Q: The target is the ribosomal silencing factor RsfS, from the Terrabacteria group: MTDNVKKIIEILDKAVVFDTKVYDMTSLTPFYDFSIIASVKNSRQGNAAVDYLRKDAPLNGFTIRSISGHSDSRWFLVDLNDIVVHIFVGDERDRYNLDGLYSHNFR

The starting design is an 84-residue minibinder: QPPDKLVLVAPVAIESEAQLKRYLDFIDSQDLSEGQREKGKKALREAYKNGEKMELVFVYGSDEPVEVDEEGHRVVVLYAKSPQ

Computed backbone of the complex, before any changes:
Amino acid sequence: MTDNVKKIIEILDKAVVFDTKVYDMTSLTPFYDFSIIASVKNSRQGNAAVDYLRKDAPLNGFTIRSISGHSDSRWFLVDLNDIVVHIFVGDERDRYNLDGLYSHNFR
Amino acid sequence: QPPDKLVLVAPVAIESEAQLKRYLDFIDSQDLSEGQREKGKKALREAYKNGEKMELVFVYGSDEPVEVDEEGHRVVVLYAKSPQ
Repeated sequence: MTDNVKKIIEILDKAVVFDTKVYDMTSLTPFYDFSIIASVKNSRQGNAAVDYLRKDAPLNGFTIRSISGHSDSRWFLVDLNDIVVHIFVGDERDRYNLDGLYSHNFR
Repeated sequence: QPPDKLVLVAPVAIESEAQLKRYLDFIDSQDLSEGQREKGKKALREAYKNGEKMELVFVYGSDEPVEVDEEGHRVVVLYAKSPQ
């Protein structure tokens, strides 16, 4: 796990997130290097986690390229260029199963 | 019952011809129908030409529509047989 990934994990730890996983994407796609996937219990907690990233990632030298998701979203995406953060509310995470693909369970 | 599809989500902002070529090559490496391949390549070329951000979503092992938020940016969903 790189120092940059550790910094993002530390920011997320300020929020009420759980089941945080980190995946190396470099064998799956040319688009970016790492996925960080975390869960929250509701959209309010999801927005709070995104707000921590919006505030603290730039202070740690990251560029936020885009944020997807709004106040009632169940899936938030924060594009940090080489790192993409996904925050899922409740069982939305299982519906898309990014964890299954990103863990290389098919190989 | 758990979902049986697998999803790759890629936010895209193409800033160079070298990036565009690399991403088009990735589309070619995926087990996509000709129509899905052309859909993906067209979307990437348009995003680069117009300086637009987009999200590519690859769905493997399912033809079922995927609901993805289009919050002021284009989302393009491609259906493939299996991950490469």

Where do they meet?

A: The binder's first strand runs along a largely hydrophobic site, with its Val9 making backbone hydrogen bonds to target Tyr32 and Tyr102. Binder helix residues Tyr23 and Phe26 cover target Pro30 and Phe31, while a binder loop reaches target His70 and Tyr96. Each effect reflects how a predictive model rates the interface, so structures and outcomes alike are computed, not measured.

Q: What does Asp69→Pro do in that binder loop?

A: It is predicted to boost binding, and this mutant becomes the parent sequence. Aspartate only grazes target His70 and Ser73, whereas proline rests against target Ser68 and Trp75. Its nonpolar ring probably suits the tryptophan and may stiffen the loop, outweighing some packing lost at binder Leu6 and Glu71.

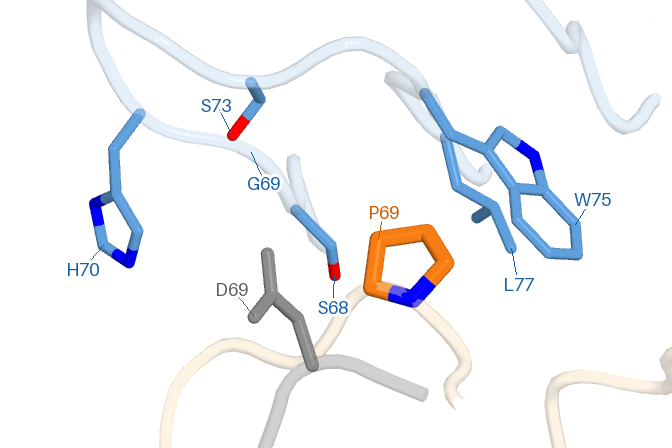
Asp69→Pro, with the old side chain gray, the new one orange, and target residues including Ser68, His70, Ser73 and Trp75 blue. The close-ups each come from a single predicted structure, whose polar contacts are dashed; a bond that most other predictions lack is treated as absent in the text.

Q: And Glu55→Tyr, in the second strand?

A: It ranks about the same and is not kept. Tyrosine preserves the hydrogen bond to target Ser68, adds one to target Ser66 and lies against target Leu77. The contacts don't explain why this brings no gain.

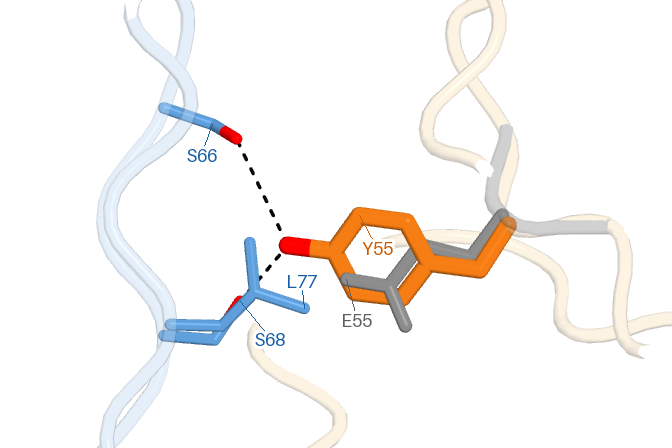
Glu55→Tyr beside target Ser66, Ser68 and Leu77.

Q: How does the loop mutation Glu70→Met fare?

A: Predicted binding is essentially unchanged, so the parent sequence stays. Glutamate skims target Ser68, Gly69 and His70, while methionine settles against target Ser68, Trp75 and Leu77. Binder Pro69 loses touch with target Ser68, so the new packing may be partly a trade.

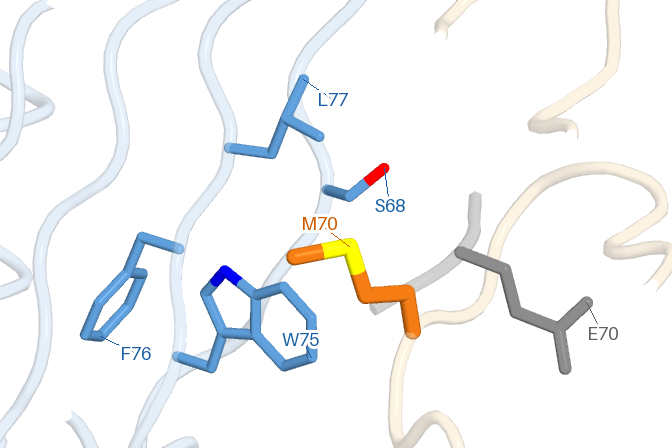
Glu70→Met with target Ser68, Trp75, Phe76 and Leu77.

Q: What about Leu8→Lys, in the first strand?

A: It ranks far worse and is dropped. Leucine fits against target Thr29 and Tyr102. Lysine touches target Leu101 and Tyr102 and hydrogen-bonds to the backbone of target Leu28, but that probably cannot repay the cost of placing a charge among nonpolar groups. Binder Leu6 also loses target Phe106, and binder Glu55 its bond to target Ser68.

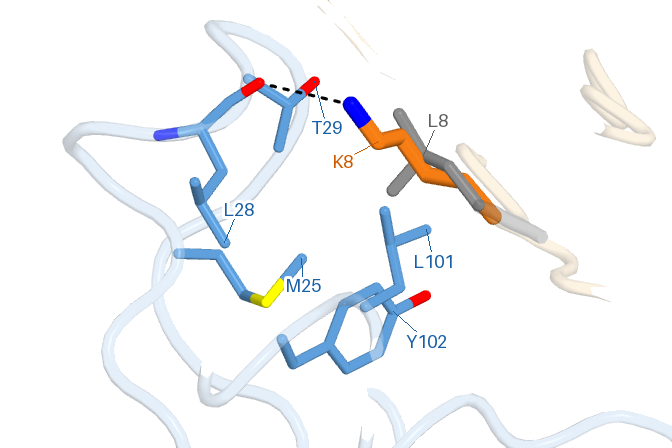
Leu8→Lys among target Leu28, Thr29, Leu101 and Tyr102.

Q: Further along that strand, what comes of Pro11→Ile?

A: The mutant underperforms in silico, so proline stays. Proline nestles among target Tyr32, Leu77, Asp79 and Val84. Isoleucine keeps the backbone hydrogen bond to target Arg65 but loses Tyr32 and Val84, suggesting that this spot needs the compact ring's shape as well as nonpolar character.

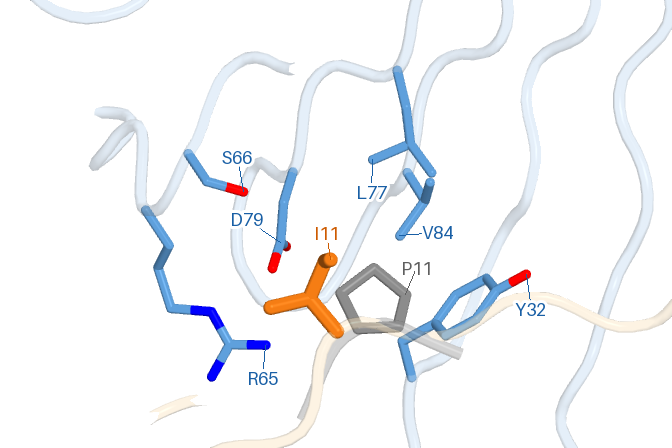
Pro11→Ile with target Tyr32, Arg65, Leu77, Asp79 and Val84.

Q: And Pro11→Glu?

A: It is predicted to diminish binding sharply and is discarded. Glutamate also loses target Tyr32 and Val84, and it brings a negative charge close to target Asp79. Repulsion plausibly explains why the penalty exceeds isoleucine's, along with the loss of binder Val9's backbone bond to target Tyr102.

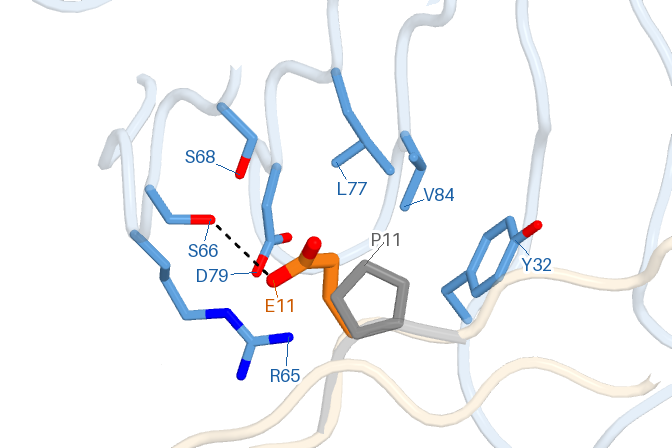
Pro11→Glu with target Tyr32, Leu77, Asp79 and Val84.

Q: What happens with Phe26→Leu + Phe58→Asn?

A: The pair ranks far worse, and both phenylalanines stay. In the parent sequence, Phe26 on the helix covers target Thr29, Pro30 and Phe31, and Phe58 on the second strand meets that same Phe31. The mutant cannot be placed reliably on the target, so its contacts are unknown. Lost aromatic packing is a plausible cause, but neither mutation can be blamed alone.

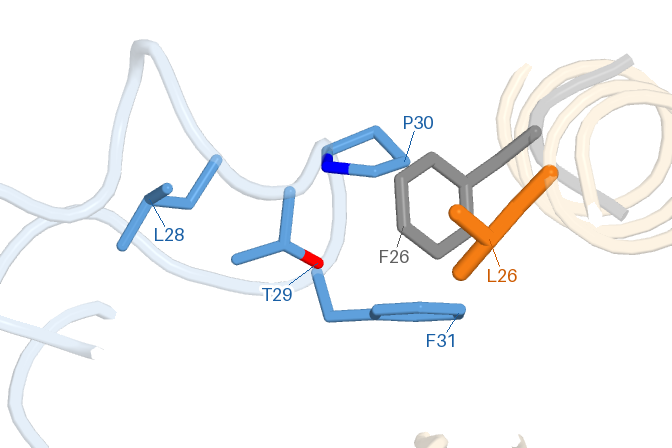
Phe26→Leu near target Thr29, Pro30 and Phe31, with the mutant laid onto the pose of the parent sequence.

Q: How about Val7→Leu, in the first strand?

A: It outperforms the parent sequence in silico and is carried forward alongside Pro69. Valine touches only target Leu98, while the longer leucine also reaches target Tyr96, and binder Lys53 gains packing against target Arg65. The added nonpolar reach may be what helps.

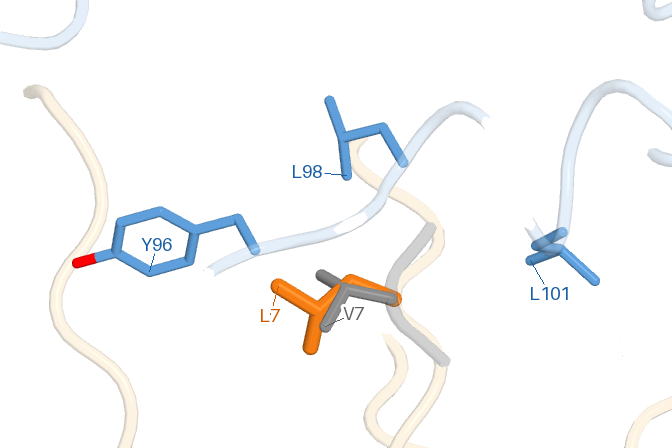
Val7→Leu beside target Tyr96, Leu98 and Leu101.

Q: What does Pro69→Ser do?

A: It ranks worse, so proline is retained. The contacts with target Ser68 and Trp75 disappear, and serine finds no lasting partner. Binder Lys53, Phe58 and Glu71 lose packing too. Serine and aspartate both trail proline, which suggests that a rigid, nonpolar ring suits this loop position better than a small polar group.

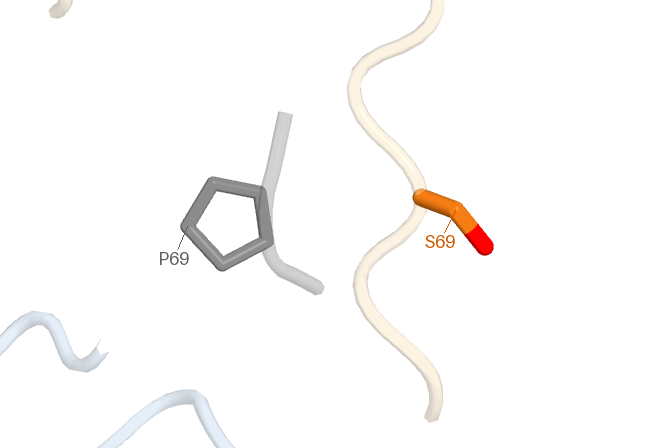
Pro69→Ser, with the old binder laid onto the new pose and no target residue near enough to draw.

Q: Next door, what about Glu70→Leu?

A: The ranking hardly moves, and the mutation is left out. Like methionine, leucine replaces glutamate's glancing contacts with packing against target Ser68, Trp75 and Leu77. Losses elsewhere may cancel that: binder Leu7 leaves target Tyr96 and Leu98, and binder Glu55 no longer bonds to target Ser68.

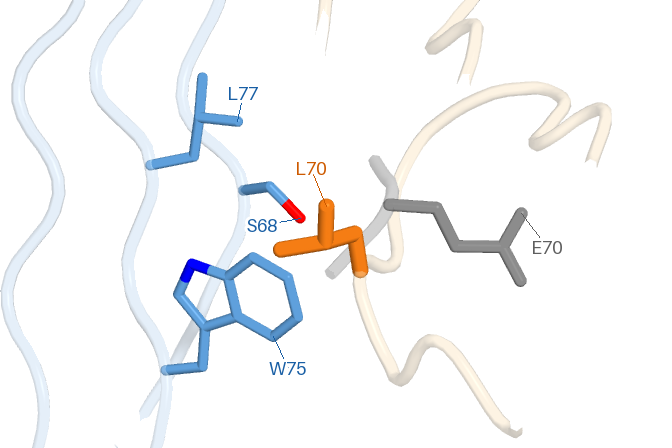
Glu70→Leu with target Ser68, Trp75 and Leu77.

Q: How does Leu7→Val + Pro69→Ser compare?

A: It underperforms by a wide margin in silico and is dropped. Valine keeps target Leu98 but loses target Tyr96, while serine gives up target Ser68 and Trp75. Each residue already ranks below its counterpart in a single-mutation comparison, so the penalties appear to accumulate.

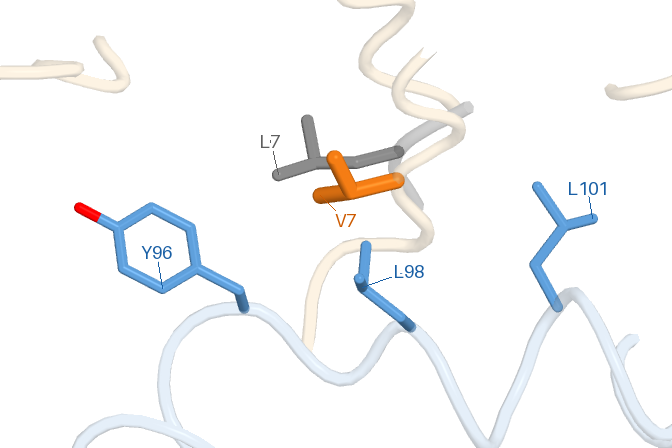
Leu7→Val beside target Tyr96, Leu98 and Leu101.

Q: And Glu55→Tyr + Glu70→Leu?

A: Together they are predicted to boost binding, and both join the parent sequence. Tyrosine trades glutamate's hydrogen bond to target Ser68 for one to target Ser66, and leans on target Ser68 and Leu77. Leucine reaches target Trp75 and Leu77, which glutamate does not. Binder Pro69 gains target Tyr96, although binder Leu7 loses both that residue and target Leu98.

Neither mutation helps alone, though tyrosine's solo comparison uses an earlier parent sequence. Perhaps covering target Leu77 pays only when both nearby negative charges are gone.

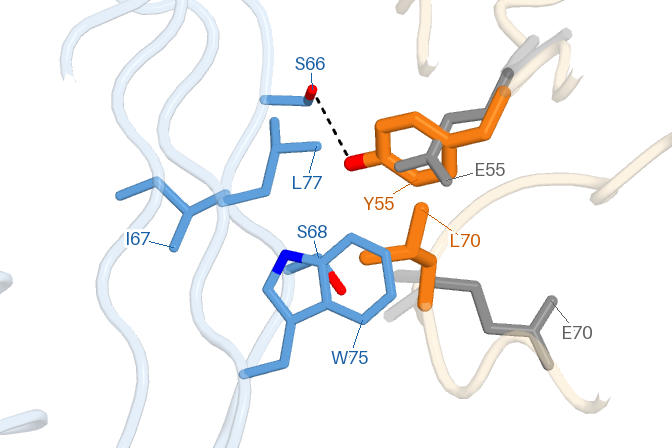
Glu55→Tyr + Glu70→Leu with target Ser66, Ser68, Trp75 and Leu77.

Q: What is the effect of Val66→Phe, in the loop?

A: It ranks level with the parent sequence and is not adopted. Phenylalanine lies against target Tyr96, which valine only brushes, but binder Glu67 loses its backbone hydrogen bond to that tyrosine. The changes may offset each other.

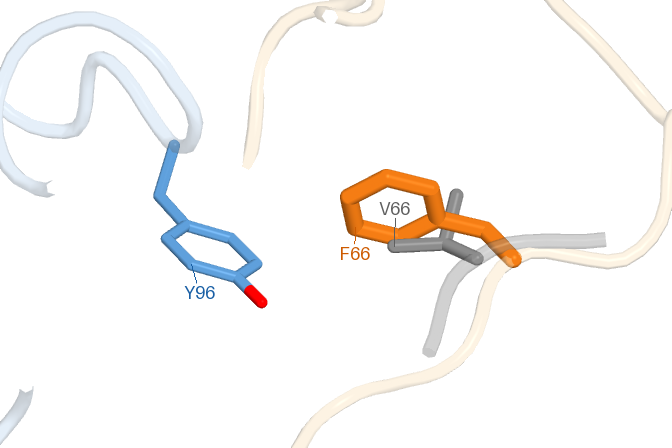
Val66→Phe beside target Tyr96.

Q: And Ala13→Gln, just past the first strand?

A: There is no clear change in silico, so alanine stays. Both side chains touch target Arg65. Binder Lys53 regains a hydrogen bond to that arginine's backbone, without evident benefit.

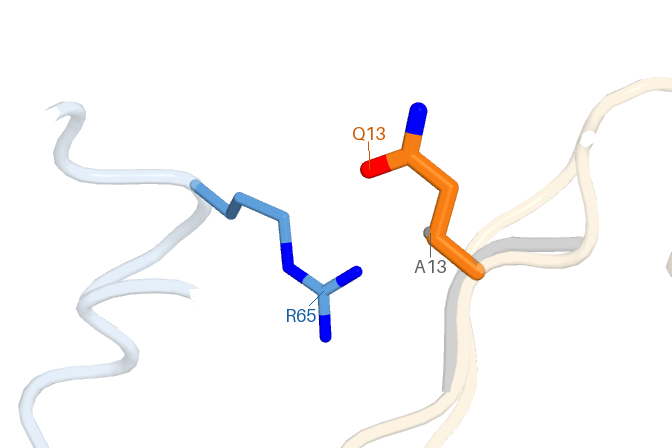
Ala13→Gln beside target Arg65.

Q: What does the loop mutation Glu71→Thr do?

A: Predicted binding holds steady, and the parent sequence stands. Threonine keeps the backbone hydrogen bond to target Ser68 but lacks glutamate's bond to target His70, suggesting that the latter is dispensable.

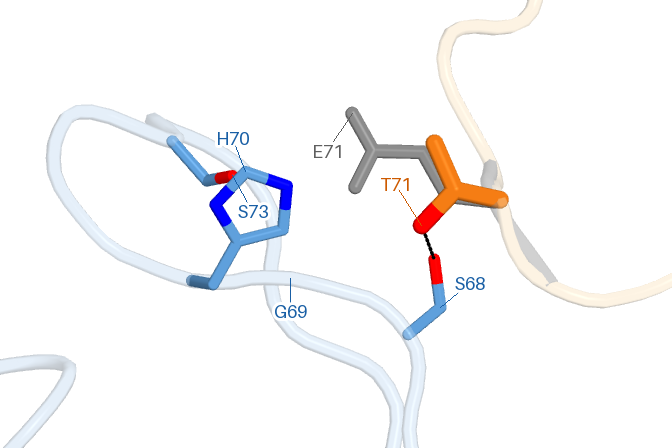
Glu71→Thr with target Ser68, Gly69, His70 and Ser73.

Q: How does Phe26→Trp fare on the helix?

A: It ranks about the same and is not kept. Tryptophan covers target Thr29, Pro30 and Phe31 just as phenylalanine does, while binder Leu8 gains target Leu28 and Leu101. A larger aromatic ring seems tolerated but unrewarded.

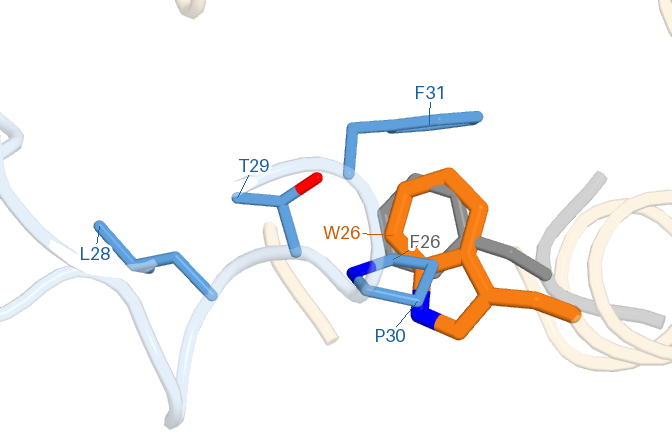
Phe26→Trp with target Leu28, Thr29, Pro30 and Phe31.

Q: Which design ranks best overall?

A: The one carrying Val7→Leu + Glu55→Tyr + Asp69→Pro + Glu70→Leu. It ranks far better than the start, and its interface is predicted with confidence.

Its sequence is: QPPDKLLLVAPVAIESEAQLKRYLDFIDSQDLSEGQREKGKKALREAYKNGEKMYLVFVYGSDEPVEVPLEGHRVVVLYAKSPQ

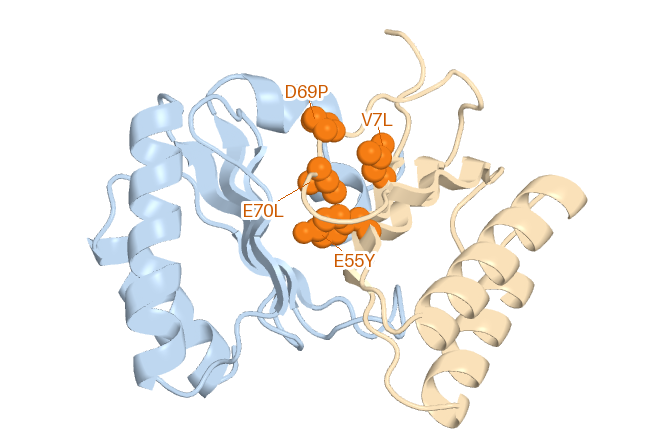
The whole final complex, with the target pale blue, the binder pale orange, and side chains that differ from the start as orange spheres.

Q: So what does this target want from a binder?

A: The predictions favor a nonpolar first strand, held by Val9's backbone hydrogen bonds, with Leu8 against target Thr29 and Tyr102 and a compact Pro11 beside target Tyr32 and Val84. Leucine is preferred to valine at binder position 7, although its contacts do not persist in the final complex. Around target Phe31 they favor aromatic rings, with either phenylalanine or tryptophan at binder position 26. Over target Trp75 and Leu77 they favor binder Pro69, plus Tyr55 and Leu70 as a pair.

They disfavor lysine at binder position 8, isoleucine and especially glutamate at 11, small polar residues at 69, and removing the rings at 26 and 58 together. The mutations at binder positions 13, 66 and 71 make little difference, and an extra contact alone is no assurance of stronger predicted binding.